# Nanobody variants against a Colwellia DUF5335 family protein

The target, a DUF5335 family protein from an unclassified Colwellia (possibly a single domain of it): MTKYEIEPFNWQYLLNQLSIELENKTIHVEIIGESIGDLFKARDMTLIELIYDNKKDTVKIVCDHLVHLIKSPLTISFQQDQGVMNAIEILDDNVKKNVVKFKDPFLVPRP

The starting nanobody, numbered sequentially like the target: QVQLVESGGGLVQPGRSLRLSCAASGYTLSEYSTAWYRQAPGKQRELVASIYRNGRTDYADSVKGRFTISRDNGKNTVYLQMNSLKPEDTAVYYCNVFPNFYWGQGTQVTVSS

All structures and binding effects here come from computation rather than measurement.

## S50->K/R53->G/F98->I

S50->K/R53->G/F98->I, when placed in the starting design, is predicted to shift binding very unfavorably. In the start, CDR3's F98 rests against target helix residues L14, Q17, L18 and E21, while CDR2's S50 and R53 only graze target Q17 and E21, respectively. The variant has no reliable pose. Losing the broad phenyl ring is a plausible cause, but the CDR2 mutations could also contribute.

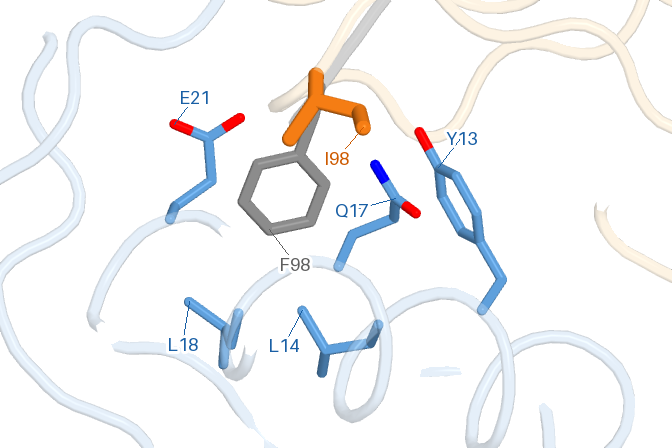
F98->I overlaid on the earlier pose near target L14, Q17, L18 and E21, with the old side chain gray, the new one orange and target residues blue. Dashes in these pictures mark polar contacts in a single prediction; the text counts only contacts that most of the models share.

## S33->T/F98->L/Y102->V

After S33->T/F98->L/Y102->V, the binder is expected to hold the target more loosely than the current lead, still the starting design. CDR1's S33 hydrogen-bonds to target E21, and CDR3's Y102 just brushes target P111. Threonine keeps a hydroxyl and leucine stays hydrophobic, yet no dependable pose emerges. Position 98 may need a particular shape as well as nonpolar character.

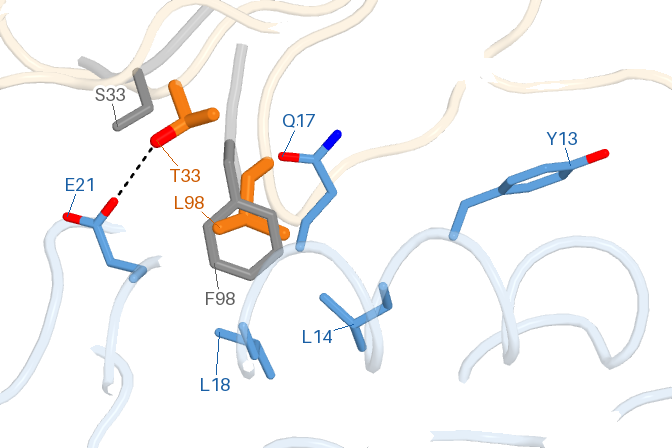
F98->L and S33->T with target Y13, L14, Q17, L18 and E21.

## Y32->F/S33->L/N100->Q

The model suggests that Y32->F/S33->L/N100->Q greatly hinders recognition of the target. In the lead, CDR1's Y32 lies against target loop residues L107 and P109, and CDR3's N100 skims that same proline. The variant cannot be placed with confidence. Leucine at 33 cannot hydrogen-bond to target E21, which makes it a suspect, though it is not tested alone.

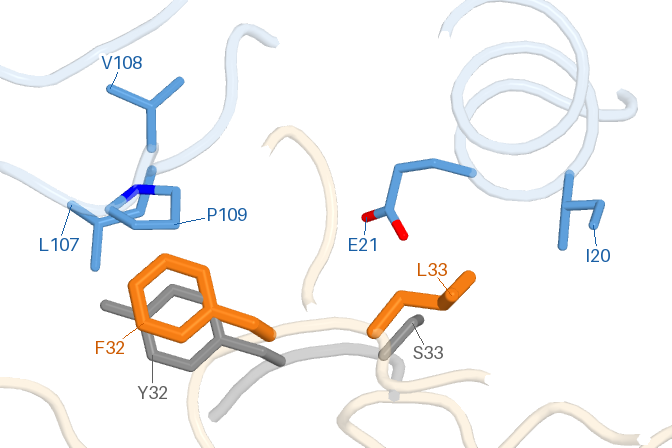
Y32->F and S33->L with target I20, E21, L107 and P109.

## Y52->F/F98->K

If Y52->F/F98->K is made, predicted binding is much poorer. CDR2's Y52, which leans on target I20, loses only its hydroxyl. Lysine at 98 is more drastic, bringing a charge to a site lined partly by target L14 and L18. That seems the likelier problem, although the pose is too uncertain to confirm it.

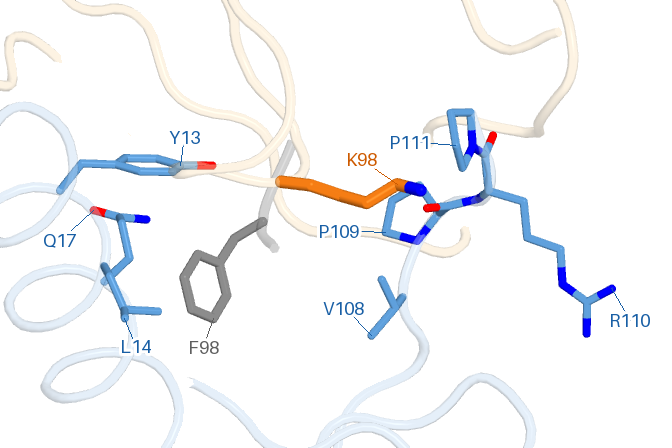
F98->K overlaid on the earlier pose, with target Y13, L14, Q17 and P109.

## Y32->W/Y52->F/F98->V

For predicted binding, Y32->W/Y52->F/F98->V is strongly detrimental. The binder ring that meets target L107 and P109 grows, the one on target I20 loses its hydroxyl, and F98 shrinks considerably. Valine probably cannot span the same stretch of helix, but no trustworthy pose is available to check.

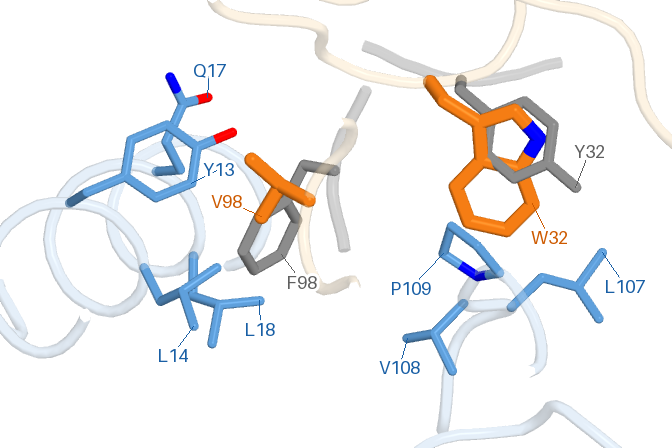
F98->V and Y32->W with target L14, Q17, L18, L107 and P109.

## E31->N/Y32->P

E31->N/Y32->P leaves computed binding about where it was, so the lead stays. CDR1 gives up E31's glancing contact with target L107 and Y32's packing, and neither replacement touches the target steadily. The pose shifts: binder S33 trades its bond to target E21 for packing on Q17, and the backbones of binder S33 and T34 hydrogen-bond to target Y13. These gains may offset the losses.

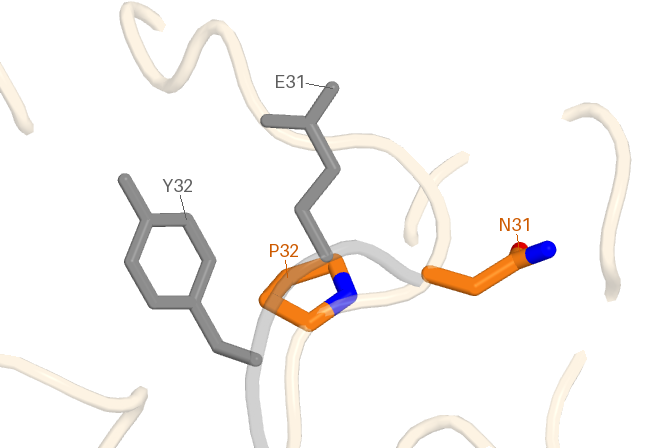
Y32->P and E31->N with the old binder overlaid on the new pose and no target residue near enough to draw.

## S33->D/A35->R/F98->P

After S33->D/A35->R/F98->P, the modelled hold on the target is far looser than the lead's, and no clear pose forms. Aspartate puts a negative charge where the binder met target E21. Arginine adds bulk at CDR1 position 35, where alanine only just reached target Q17. Proline removes the ring at 98 and restricts the backbone. Any of these could be responsible.

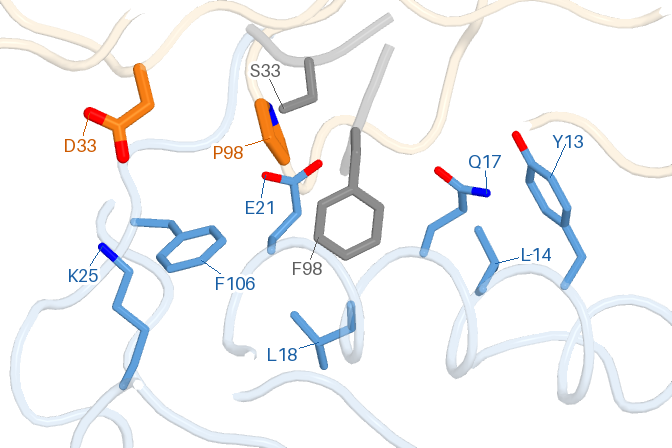
F98->P and S33->D with target L14, Q17, L18, E21 and F106.

## S33->Y/F98->N

The model suggests that S33->Y/F98->N severely impairs recognition. Tyrosine is much larger than the serine that bonds to target E21, and asparagine offers little nonpolar surface to target L14 and L18. With the binding mode unresolved, crowding and lost packing are both reasonable guesses.

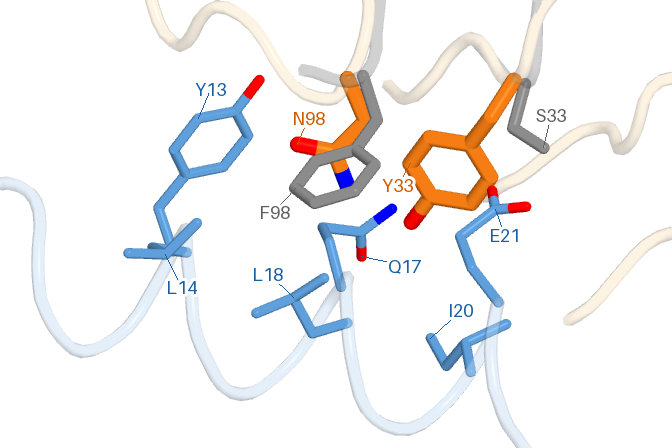
F98->N and S33->Y overlaid on the earlier pose, with target L14, Q17, L18, I20 and E21.

## Y52->L/N100->S

With Y52->L/N100->S, predicted binding is much better, and this becomes the current lead. Neither new side chain does much directly: L52 leaves target I20 and grazes Q17, while S100 brushes target V108 and P109.

The pose moves, however. Binder A35 now packs against target Y13, framework Y37 reaches target F9, and binder S33 switches its hydrogen bond from E21 to Q17. Binder Y32 loses target L107. The smaller side chains may let the nanobody settle better along the helix, though their effects cannot be separated.

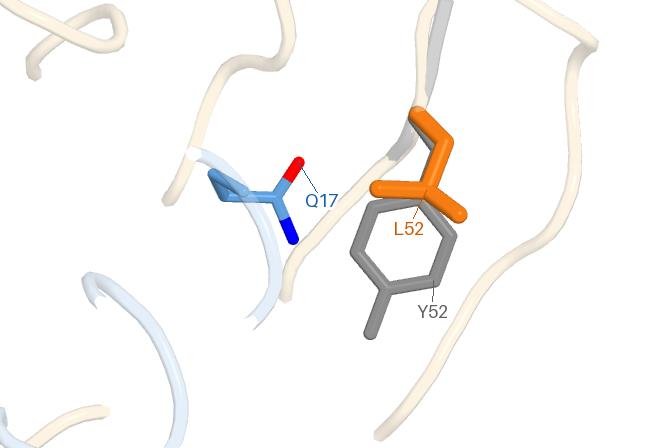
Y52->L near target Q17, with the old binder overlaid on the new pose.

## V97->T/F98->Y

For computed binding, V97->T/F98->Y is highly detrimental. In the current lead, CDR3's V97 rests on target P109, and F98 reaches target F78 and F106 as well as the helix. Both mutations introduce a hydroxyl into largely nonpolar surroundings, and the pose becomes unreliable. Burying polar groups without partners would be a plausible cost.

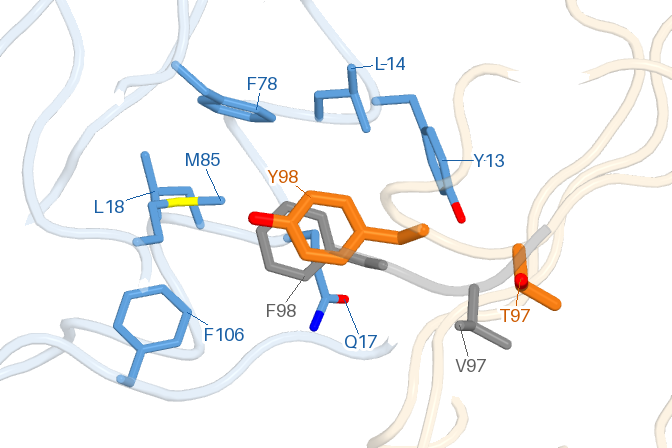
F98->Y and V97->T with target L14, L18, F78, M85 and F106.

## S50->T/S100->P/F101->I

S50->T/S100->P/F101->I, when placed in the current lead, shifts predicted binding favorably, and all three mutations carry forward. The pose changes again. Where S50 lay against target Y13, T50 bonds to Q17 and packs on I20, a good use of a side chain with both a hydroxyl and a methyl. P100 meets target strand residue F78 and may stiffen CDR3. F101 contacted target Y4, I6, F78 and M85, whereas I101 sits on the helix at N10, Y13 and L14.

Binder S33 returns from target Q17 to E21. Framework Y37 and R45 pack against target Y13, while the A35 contact with Y13 and the Y37 contact with F9 disappear.

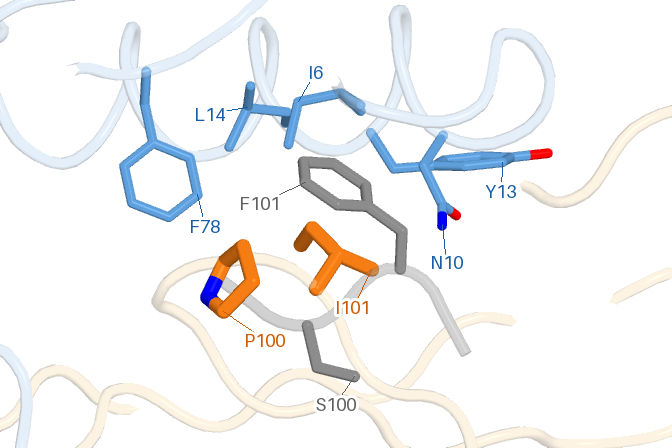
F101->I and S100->P with target I6, N10, Y13, L14 and F78, the old binder overlaid on the new pose.

## E31->Q/P100->L/I101->V

After E31->Q/P100->L/I101->V, the binder is predicted to grip more loosely than the current lead. Q31 gains only a faint touch on target L107, and L100 contacts target P109 instead of F78. The shorter V101 keeps target N10 and L14 and adds a backbone hydrogen bond to N10, but loses Y13. Giving up packing on the two target aromatics probably outweighs the gains.

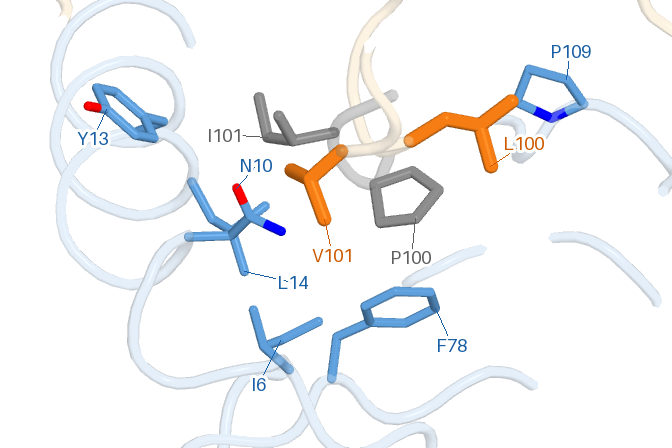
I101->V and P100->L with target N10, Y13, L14, F78 and P109.

## Y27->W/D58->L

The model suggests that Y27->W/D58->L enhances recognition, making this the new lead. In CDR1, Y27 had no stable contact, but the larger W27 reaches target P109, and proline rings pair well with aromatic faces. In CDR2, D58 hardly met target I20, while L58 packs against it, replacing a charge with a hydrophobic partner. Either or both could supply the gain.

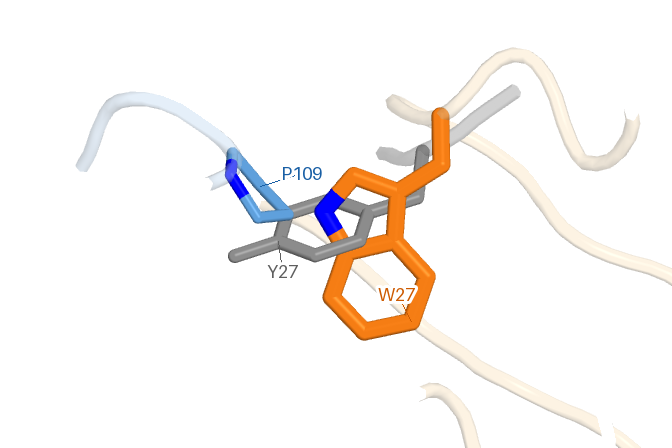
Y27->W beside target P109.

## S33->T/F98->V

If S33->T/F98->V is made, binding is likely to be much poorer. T33 preserves the hydrogen bond to target E21. V98, however, keeps only target Q17, losing L14, L18, E21, M85 and F106. Nearby, binder P99 loses target L107 and V108, and binder I101 loses L14. A new salt bridge from binder R53 to target E21 does not compensate. The contacts point to the missing ring, which seems to support its CDR3 neighbors too.

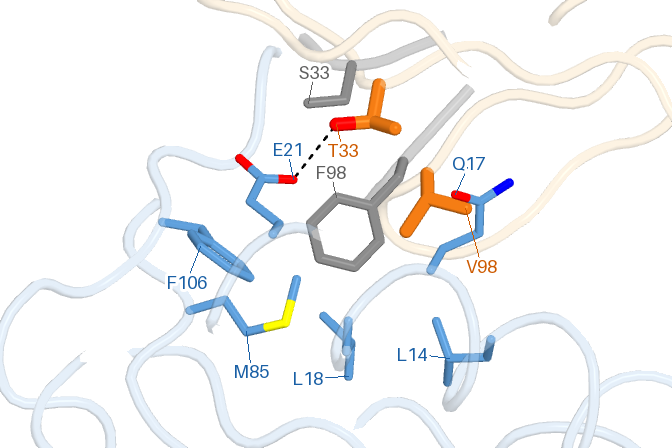
F98->V and S33->T with target L14, Q17, L18, E21, M85 and F106.

## Y32->G/F98->Y

For predicted binding, Y32->G/F98->Y is very damaging, and the model finds no convincing pose. Glycine removes the side chain that covers target L107, V108 and P109 in the lead. Tyrosine again brings a hydroxyl to the site around target L18, M85 and F106. Both variants with Y98 fare badly, suggesting that aromaticity is not enough, though each has another mutation.

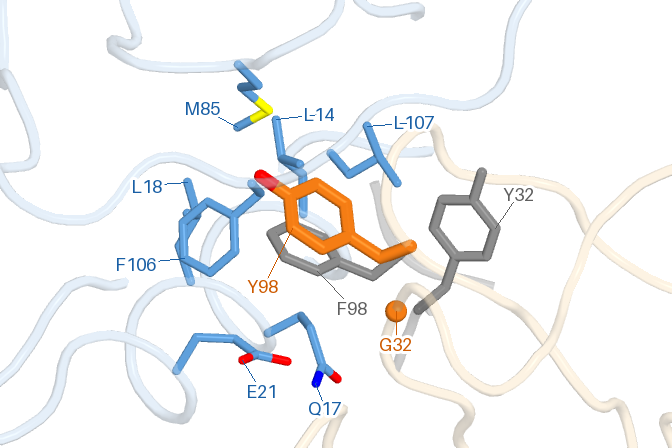
F98->Y and Y32->G overlaid on the earlier pose, with target L14, L18, M85, F106 and L107.

## A35->V/L58->I

A35->V/L58->I shifts computed binding unfavorably. V35 presses more fully on target Q17 than alanine did, and I58 still meets target I20. Binder Q44 gains target F9 and binder L47 gains Y13 and N16. In exchange, binder Y37 loses its bond to target N16, R45 loses F9, and E31 loses L107. The branched side chains may disturb the fit, but these mixed changes don't clearly explain the decline.

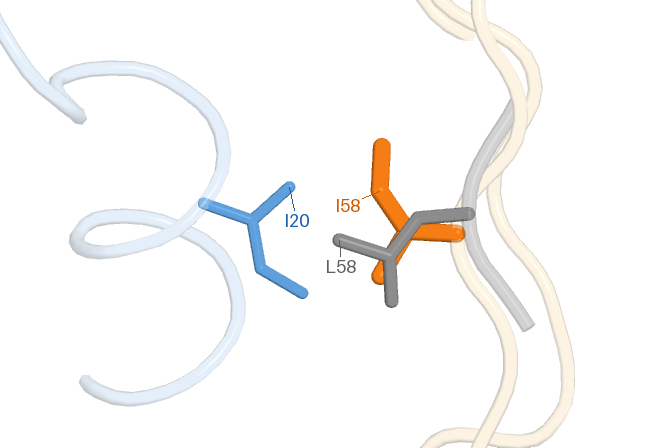
L58->I beside target I20.

## T50->S/I101->F

After T50->S/I101->F, the expected hold is far looser than the current lead's. Both mutations restore starting residues, and the pose shifts. S50 merely grazes target Q17, losing that hydrogen bond and the I20 packing. F101 leaves the helix for target Y4, F78 and V108.

Binder Y37 loses target Y13 and N16, and Q44 loses its bond to target N54. New contacts from binder L47, L52 and R53 to target Y13, Q17 and E21, respectively, fall short. This supports T50 and I101 as a pair without telling us which matters more.

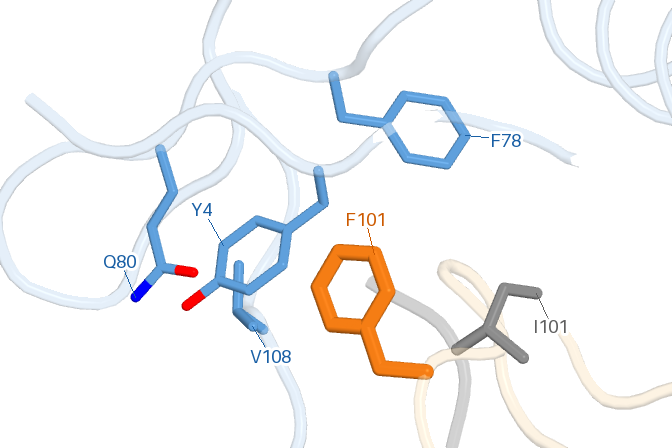
I101->F with target Y4, F78, Q80 and V108, the old binder overlaid on the new pose.

## What the predictions favor

The best design carries Y27->W/S50->T/Y52->L/D58->L/N100->P/F101->I. It has a confidently modelled interface and is predicted to bind far better than the start.

Its sequence: QVQLVESGGGLVQPGRSLRLSCAASGWTLSEYSTAWYRQAPGKQRELVATILRNGRTLYADSVKGRFTISRDNGKNTVYLQMNSLKPEDTAVYYCNVFPPIYWGQGTQVTVSS

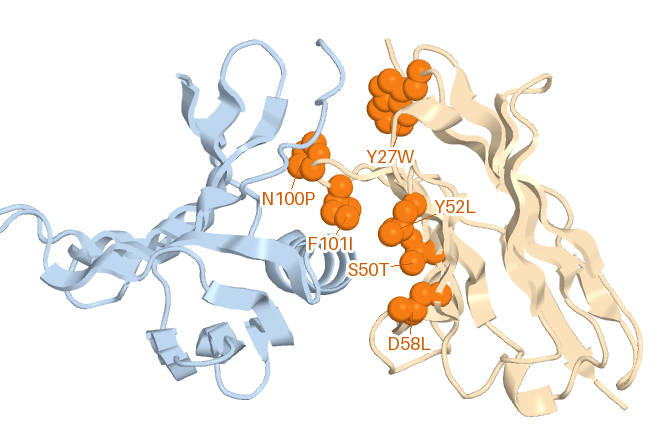
The final complex, with the target pale blue, the binder pale orange and side chains changed from the start as orange spheres.

The predictions favor phenylalanine at binder position 98, bridging target L14, Q17, L18 and E21 to M85 and F106. Every variant replacing it does worse, although none changes it alone. Around it, they favor compact nonpolar side chains: binder P99 on target M85 and F106 through V108, P100 on F78, and I101 on N10, Y13 and L14.

Along the target helix, small hydroxyl side chains at binder 33 and 50 suit E21 and Q17, and leucines at binder 52 and 58 cover I20. Framework Y37, R45 and W103 surround target Y13, with Y37, Q44 and W103 adding hydrogen bonds. The target loop around P109 takes aromatics, binder W27 and Y32, though an earlier pose tolerates losing Y32.

The predictions argue against smaller, polar or charged residues at binder 98, bulk or negative charge at 33, enlarging A35, and restoring S50 with F101. Since these mutations all come in combinations, the advice is firmer for the groups than for any single residue.